A minibinder for the ATP synthase epsilon chain

We start with a binder of 75 residues, a short loop followed by two helices, lying across both the strands and the helices of its target, the ATP synthase epsilon chain from Alphaproteobacteria.

Here is the target: MSNSNPSKLHFSLVSPERELFSGEVDHVVIDGANGQFGALVHHAPVMSVVKAGAVKIIDGNVVSKMYVGGGIVDVTPTGVTILTQDAVDLAKLDLAAIGQEISELKEDVRDAKGDAARAMFAAKLARLEAIVSAAA

And here is the starting binder: NPPLTIEELEEMLKENEEDLKSYEEGKEYFKKRYQKAVESGDEDSIKKSKKYIKEAETFIRAYKAFIAVVKAQLQ

Co-folded model of the target and the binder:
Amino acid sequence: MSNSNPSKLHFSLVSPERELFSGEVDHVVIDGANGQFGALVHHAPVMSVVKAGAVKIIDGNVVSKMYVGGGIVDVTPTGVTILTQDAVDLAKLDLAAIGQEISELKEDVRDAKGDAARAMFAAKLARLEAIVSAAA
Amino acid sequence: NPPLTIEELEEMLKENEEDLKSYEEGKEYFKKRYQKAVESGDEDSIKKSKKYIKEAETFIRAYKAFIAVVKAQLQ
Repeated sequence: MSNSNPSKLHFSLVSPERELFSGEVDHVVIDGANGQFGALVHHAPVMSVVKAGAVKIIDGNVVSKMYVGGGIVDVTPTGVTILTQDAVDLAKLDLAAIGQEISELKEDVRDAKGDAARAMFAAKLARLEAIVSAAA
Repeated sequence: NPPLTIEELEEMLKENEEDLKSYEEGKEYFKKRYQKAVESGDEDSIKKSKKYIKEAETFIRAYKAFIAVVKAQLQ
């Protein structure tokens, strides 16, 4: 039994190298395949695909917002774990720096000499655009 | 929220493998450019290529680990 407070759930956001968040929270709002989904204590068990997007973590008056680049969510009655290959704390973004990087990547995609370079730049660009969209 | 299906796992795996391939091919491309930049003493190209190689390595590592977890679920 991982949850000693019946009104809270344990939320864990994990990437392959580290745990990005762990804590007892009121609920989590996730961008799922069919739209936003909230996970509360006593939710029926489910495992689902998470689309790239924002995850809101709500605990009292505190709302934390993370970008996840897709992954798997495992929901149990007492906890939620998201495993993702890519996660970013949206509160720590430097939007001016990201805007500059997006502009540079658009030029890199346009100017790329070869399919391999263009594909990597396009993937990086798509990621930053998704992060900005999640922050809005 | 519908349960995860084998078809959804396979589609997610395919998408992640395509992304991984993009980063792997990009890394190899910039490794070759790095070698040429070192030979010519082009310091701007050296810095740029090192940056892109390092960024690709970070994503390759994360994608490989995630794909391994997804494949374990298909067993």

The binder's opening loop pairs with a target strand, backbone to backbone, at target Met47. Binder Met12, Phe66 and Val69 also rest on strands, while binder Tyr23, Phe30, Tyr52 and Ala56 gather around Met120 and Phe121 on a target helix. All the structures and binding effects we discuss are computed, with nothing measured. Each mutant is made from the current lead and compared with it, beginning with this design.

Mutant 1. We take p.Ser22Gly, p.Tyr23Val and p.Phe59Leu together. Ser22 grazes target Ala119 and Met120, Tyr23 rests on Met120, and Phe59 lies against target Arg127. Predicted affinity is about the same, so the lead stays. Positions 22 and 23 lose steady contact and Leu59 shifts to target Asp86, suggesting that the original contacts are dispensable here.

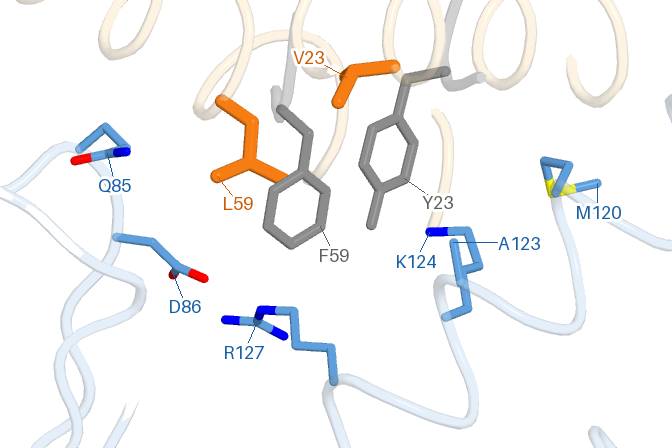
Here are p.Phe59Leu and p.Tyr23Val near target Asp86, Met120 and Arg127, with old side chains gray, new ones orange and target residues blue. The close-ups each come from a single predicted structure, whose polar contacts are dashed; the description keeps to bonds found in a majority of the models.

Mutant 2. Next come p.Phe30Met and p.Glu55Asn. Phe30 covers target Ala117, Met120 and Phe121, and Glu55 forms a salt bridge with target Lys124 near the like-charged Glu101. The predicted loss is large, and the binder cannot be placed reliably. Losing the ring, the charge or both could be responsible.

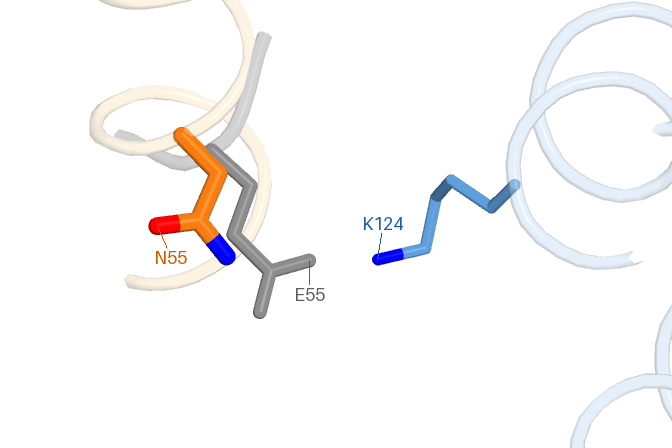
We see p.Glu55Asn beside target Lys124, overlaid on the lead's pose.

Mutant 3. With p.Asn1Ile we change the binder's tip, which touches target Phe37. The ranking hardly moves, and Asn1 stays. Isoleucine reaches target His43 and Val46 as well, and binder Pro2 gains a backbone hydrogen bond to target Ser48, yet these additions bring no evident benefit.

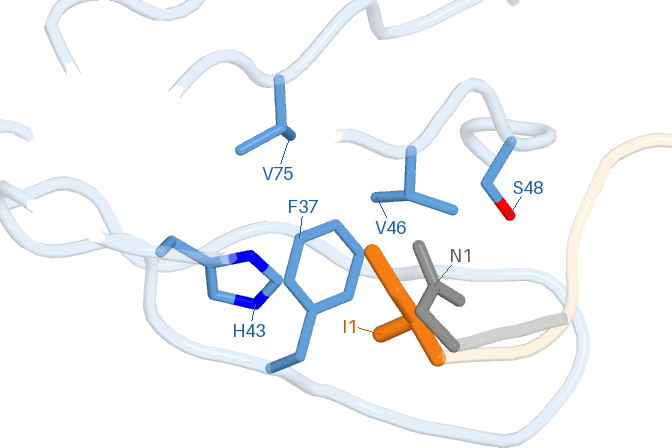
This is p.Asn1Ile among target Phe37, His43 and Val46.

Mutant 4. The substitution p.Met12Ala shortens a first-helix side chain that lies on target Val49 and Ile72. Predicted affinity falls. Alanine makes no lasting contact, so methionine's length probably serves to cover this hydrophobic patch.

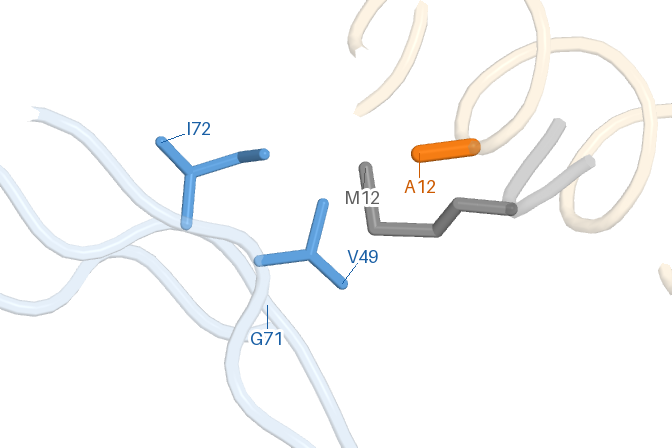
Target Val49, Gly71 and Ile72 are shown with p.Met12Ala.

Mutant 5. In the second helix, p.Ala62Trp replaces a residue that just brushes target Pro16 and Gln85. This is predicted to destabilize the complex severely. No dependable binding arrangement emerges, most likely because the bulky indole has no room where the helix passes the target.

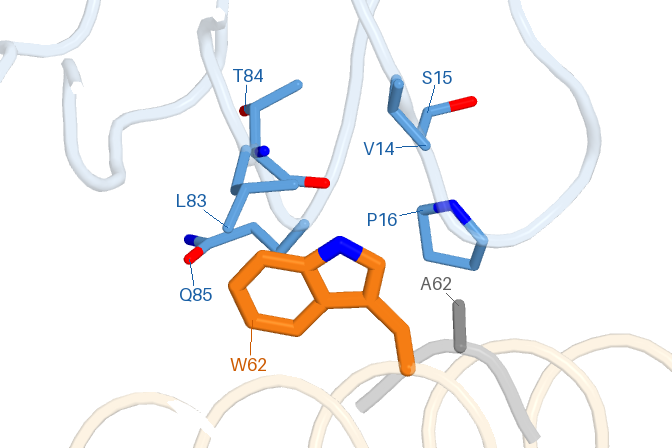
Here p.Ala62Trp appears with target Pro16, Leu83 and Gln85.

Mutant 6. Now we combine p.Pro2Met, p.Glu55Trp and p.Phe66Ser. Pro2 skims target Asn34, Met47 and Ser48, Glu55 pairs with target Lys124, and Phe66 sits on target Gly71, Leu83, Thr84 and Gln85. The mutant ranks far worse, and its placement is uncertain. Removing the Phe66 ring or the salt bridge could explain this, but we cannot separate the effects.

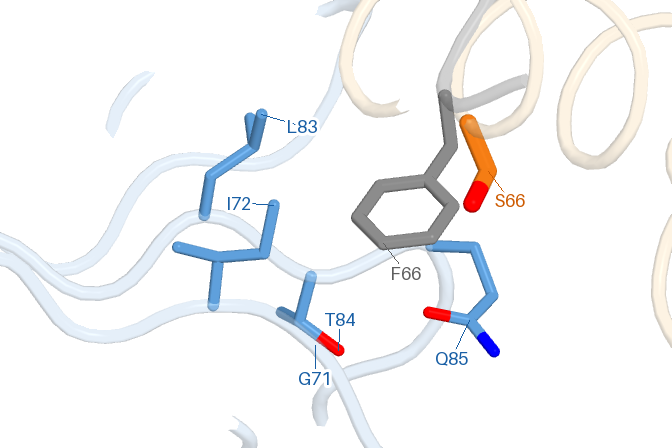
On the lead's pose, p.Phe66Ser is drawn with target Gly71, Leu83, Thr84 and Gln85.

Mutant 7. Consider p.Leu4Ile with p.Glu55Asp. Leu4 lies along target Met47, Ser48 and Val49 and supplies the backbone pairing, while Glu55 sits near target Lys124 and Glu101. Predicted affinity rises, and this becomes the current lead. Ile4 keeps those contacts, and Asp55 keeps the salt bridge without the close approach to Glu101. Binder Asn1 gains a hydrogen bond to target Ser48 and binder Pro3 meets target Val46, though binder Lys51 now nears the positive Lys124. Less repulsion between acids may help, as may isoleucine's preference for an extended backbone.

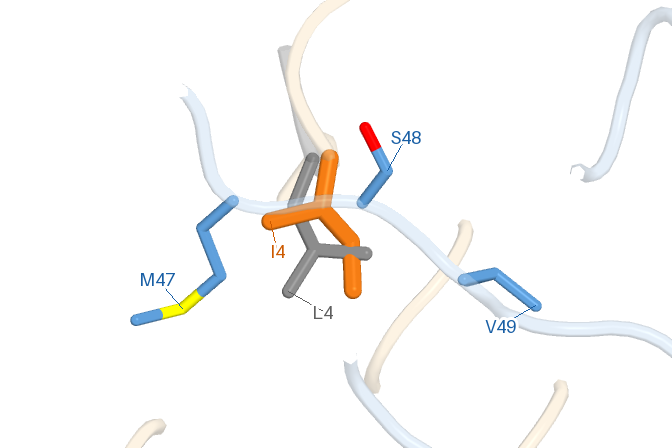
We see p.Leu4Ile alongside target Met47, Ser48 and Val49.

Mutant 8. With p.Tyr63Thr we replace a second-helix ring that leans on target Gln85. The substitution is predicted to weaken binding. Threonine scarcely reaches Gln85, and binder Phe59 loses target Arg127, although binder Tyr23 picks up target Lys124. The ring may both cover Gln85 and support its neighbor one helical turn away.

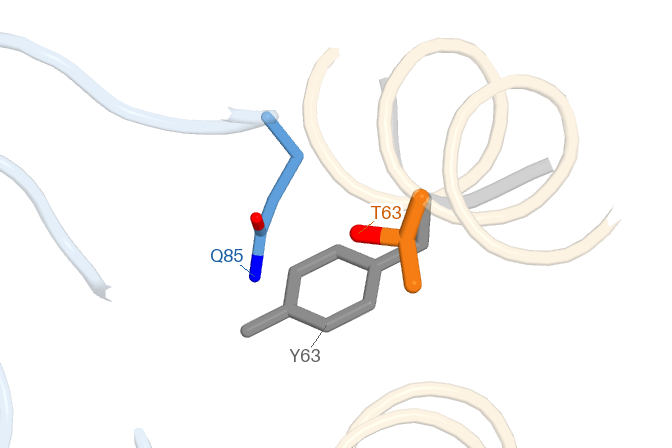
Target Gln85 is shown beside p.Tyr63Thr.

Mutant 9. Also in the second helix are p.Lys51Asp and p.Gln73Met. Lys51 lies near target Lys124, and Gln73 grazes target Met47. Predicted binding is essentially unchanged, and neither is kept. The like-charge pairing disappears, Met73 meets target Ile72, and binder Glu8 and Met12 settle on target Val49. These contacts look helpful and do not explain the flat result.

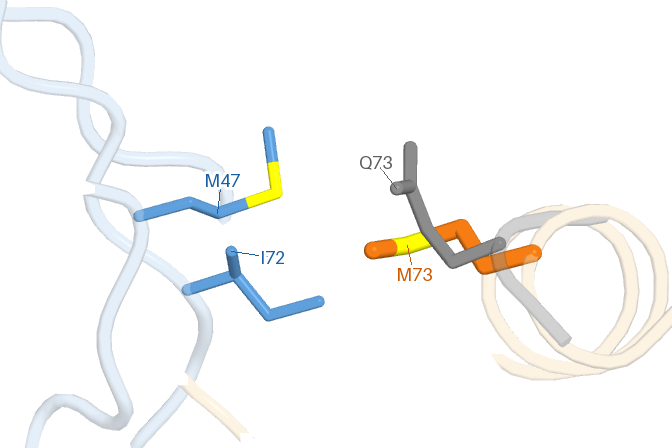
This is p.Gln73Met near target Met47 and Ile72.

Mutant 10. We turn to p.Tyr52Leu, where the lead's tyrosine rests on target Met120 and Phe121. We get a predicted gain and carry it forward. Leucine holds both contacts and adds target Lys124, while binder Glu8 and Met12 gain contact with target Val49. A compact aliphatic side chain probably fits this helical surface more comfortably.

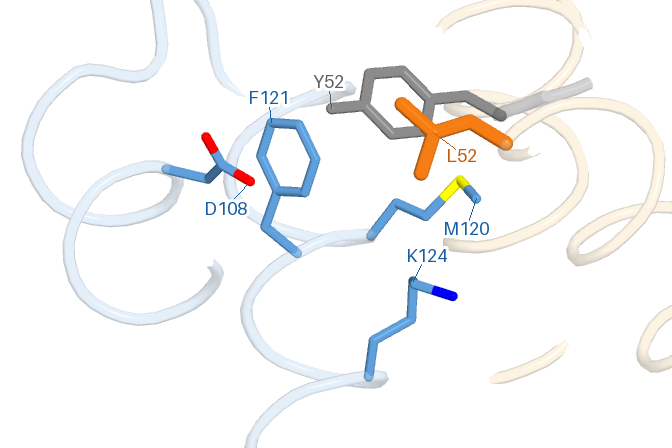
Here p.Tyr52Leu appears with target Met120, Phe121 and Lys124.

Mutant 11. This one carries p.Ile4Gln, p.Tyr23Arg and p.Ala65Ile. Ile4 follows the target strand from Met47 to Val49, Tyr23 touches target Met120 and Ala123, and Ala65 faces target Pro16. Predicted affinity falls sharply, leaving no trustworthy pose. Polar glutamine on a hydrophobic strand is one plausible cause, though either other substitution could contribute.

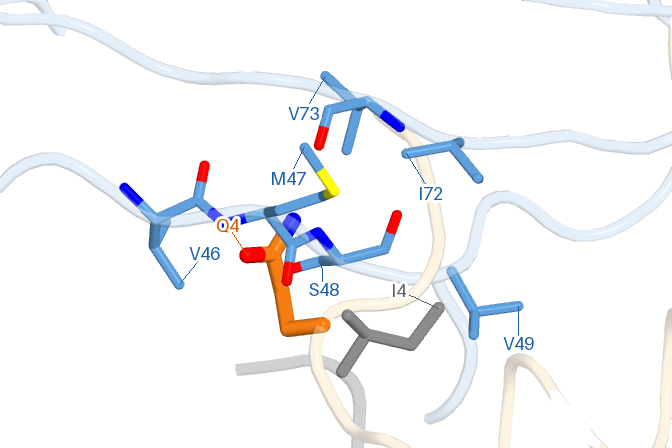
Overlaid on the lead's pose, p.Ile4Gln lies by target Met47, Ser48 and Val49.

Mutant 12. On its own, p.Ala65Phe enlarges the residue facing target Pro16. It ranks about level with the lead, so alanine stays. Phenylalanine still touches Pro16, and binder Tyr23 and Ala62 gain packing. However, binder Asn1 and Asn16 lose their hydrogen bonds, and binder Val69 leaves target Leu83. The gains and losses may cancel.

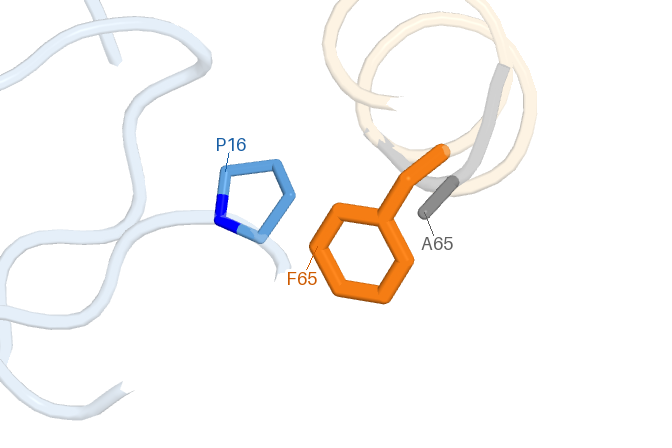
We see p.Ala65Phe next to target Pro16.

Mutant 13. Now take p.Asn1Phe, p.Glu8Asp and p.Ser22Ala. Asn1 touches target Phe37 and hydrogen-bonds to Ser48, Glu8 rests on target Val49, and Ser22 on target Ala119. The set is predicted to stabilize the complex and becomes the current lead. Phe1 spreads across target Ile30, Phe37, Val46, Ser48, Val73 and Val75, while Asp8 and Ala22 keep the same partners. The ring may fill this hydrophobic pocket as isoleucine did not, although no mutant isolates its contribution.

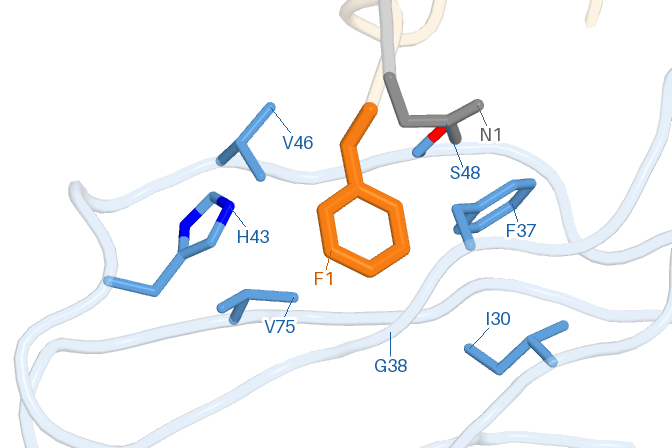
Target Ile30, Phe37, Val46 and Val75 are drawn around p.Asn1Phe.

Mutant 14. Next are p.Leu9Trp, p.Asp55Gln and p.Ala56Trp. Leu9 brushes target Ile72, Asp55 pairs with target Lys124, and Ala56 sits against target Met120. The result is a large predicted loss. Trp9 reaches target Met47 and Ile72, Trp56 meets Met120 and Lys124, and binder Tyr29 and Phe66 add contacts. But the salt bridge becomes a hydrogen bond, and binder Ile4, Met12 and Ala22 each lose some packing. The missing charge, displacement by the tryptophans or both may be to blame.

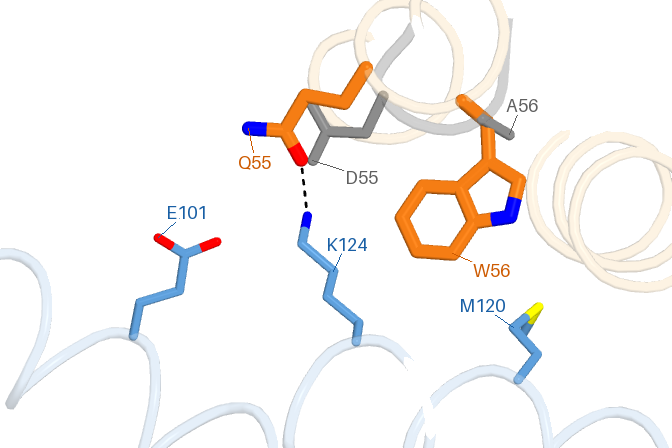
Here are p.Asp55Gln and p.Ala56Trp with target Glu101, Met120 and Lys124.

Mutant 15. We combine p.Phe1Met, p.Ala65Asp and p.Phe66Met. Phe1 occupies the pocket by target Phe37, Ala65 touches target Pro16, and Phe66 covers the patch around target Leu83. This ranks far worse, with no reliable placement. Flexible methionines may be poor replacements for the rings, and a charge against proline may be costly to bury.

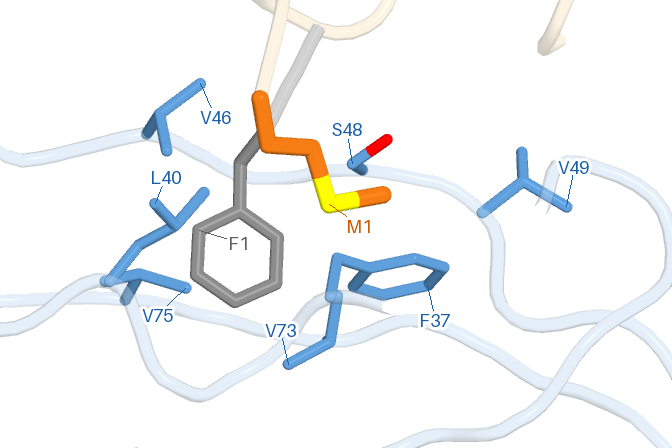
This is p.Phe1Met among target Phe37, Val46, Val73 and Val75.

Mutant 16. In the opening loop, p.Pro3Gln changes a residue in light contact with target Val46 and Met47. Predicted affinity holds roughly steady, and we keep proline. Glutamine lies against Val46 and hydrogen-bonds to the Met47 backbone, but binder Phe1 loses target Ile30, perhaps offsetting the benefit.

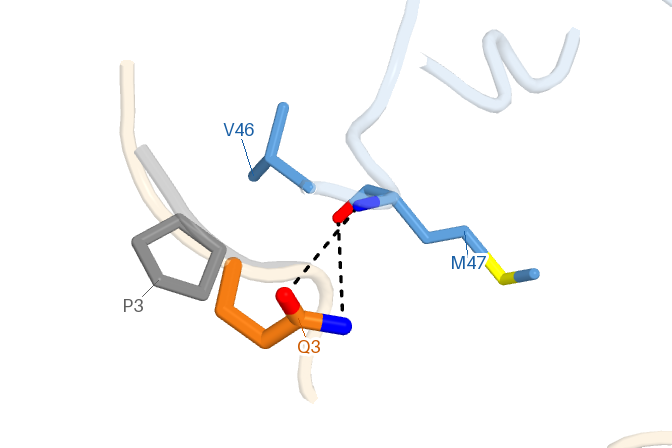
Target Val46 and Met47 are shown with p.Pro3Gln.

Mutant 17. Here we have p.Pro3Asn, p.Tyr23Val and p.Phe66Asp. Pro3 skims target Val46 and Met47, Tyr23 rests on target Met120 and Ala123, and Phe66 on target Gly71 and Leu83 through Gln85. Together they are predicted to weaken binding greatly, and the pose is unresolved. Since Val23 and another amide at position 3 are tolerated in earlier mutants, suspicion falls on exchanging Phe66 for a charge.

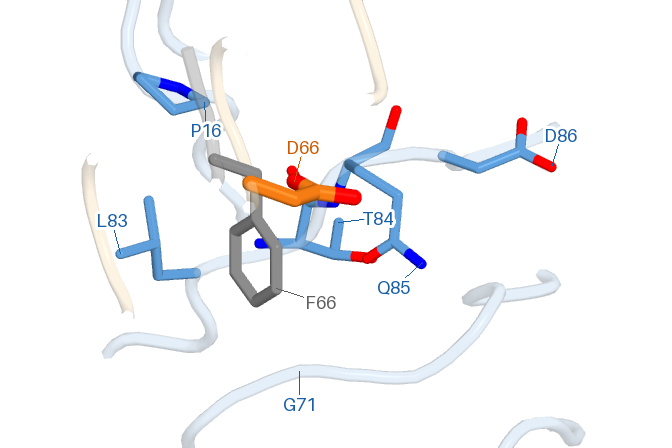
On the lead's pose, p.Phe66Asp appears with target Gly71, Leu83 and Gln85.

Mutant 18. With p.Tyr29Asp we replace a first-helix ring touching target Ala117. The ranking is much the same, and the lead stands. Aspartate contacts target Ala116, and binder Arg33 gains a hydrogen bond to the backbone of target Lys113, which may compensate for the ring.

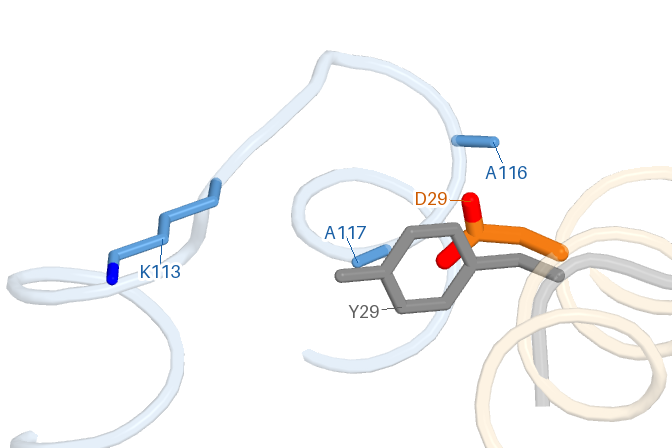
We see p.Tyr29Asp near target Lys113, Ala116 and Ala117.

The best design overall is therefore mutant 13, which ranks far better than the start and has a confidently predicted interface. It carries p.Asn1Phe, p.Leu4Ile, p.Glu8Asp, p.Ser22Ala, p.Tyr52Leu and p.Glu55Asp.

Here is its sequence: FPPITIEDLEEMLKENEEDLKAYEEGKEYFKKRYQKAVESGDEDSIKKSKKLIKDAETFIRAYKAFIAVVKAQLQ

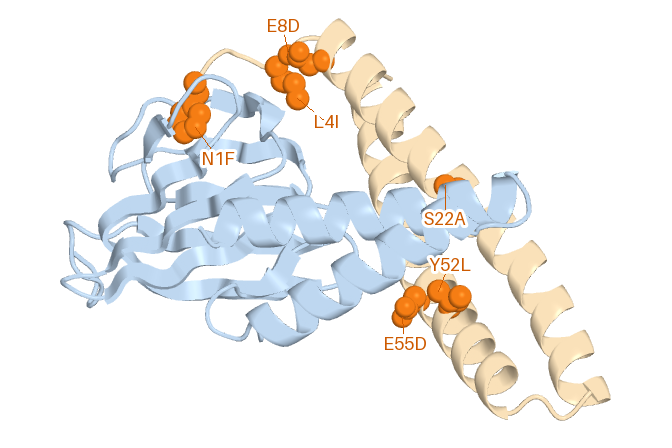
The whole final complex shows the target in pale blue and the binder in pale orange, with side chains that differ from the start as orange spheres.

So what does this target want? On its strands, the predictions favor hydrophobic cover from the binder: Phe1 in the pocket by target Phe37, Ile4 along the paired backbone, a long Met12 over target Val49 and Ile72, and aromatic rings at 63 and 66 around target Gln85 and Leu83. On its helical surface, they favor binder Leu52, and probably Phe30, against target Met120 and Phe121, with a short acid at 55 facing target Lys124. The evidence is cleanest for positions 12, 52 and 63, as the other preferences rest on combined substitutions.

The predictions argue against bulk at binder position 62 and, less certainly, 56, against polar replacements at 4 and 66, and against removing the charge at 55. Positions 3, 22, 23, 29 and 59 appear more forgiving. And since added contacts often leave predicted affinity unchanged, a new side chain is best judged by what it displaces as well as by what it touches.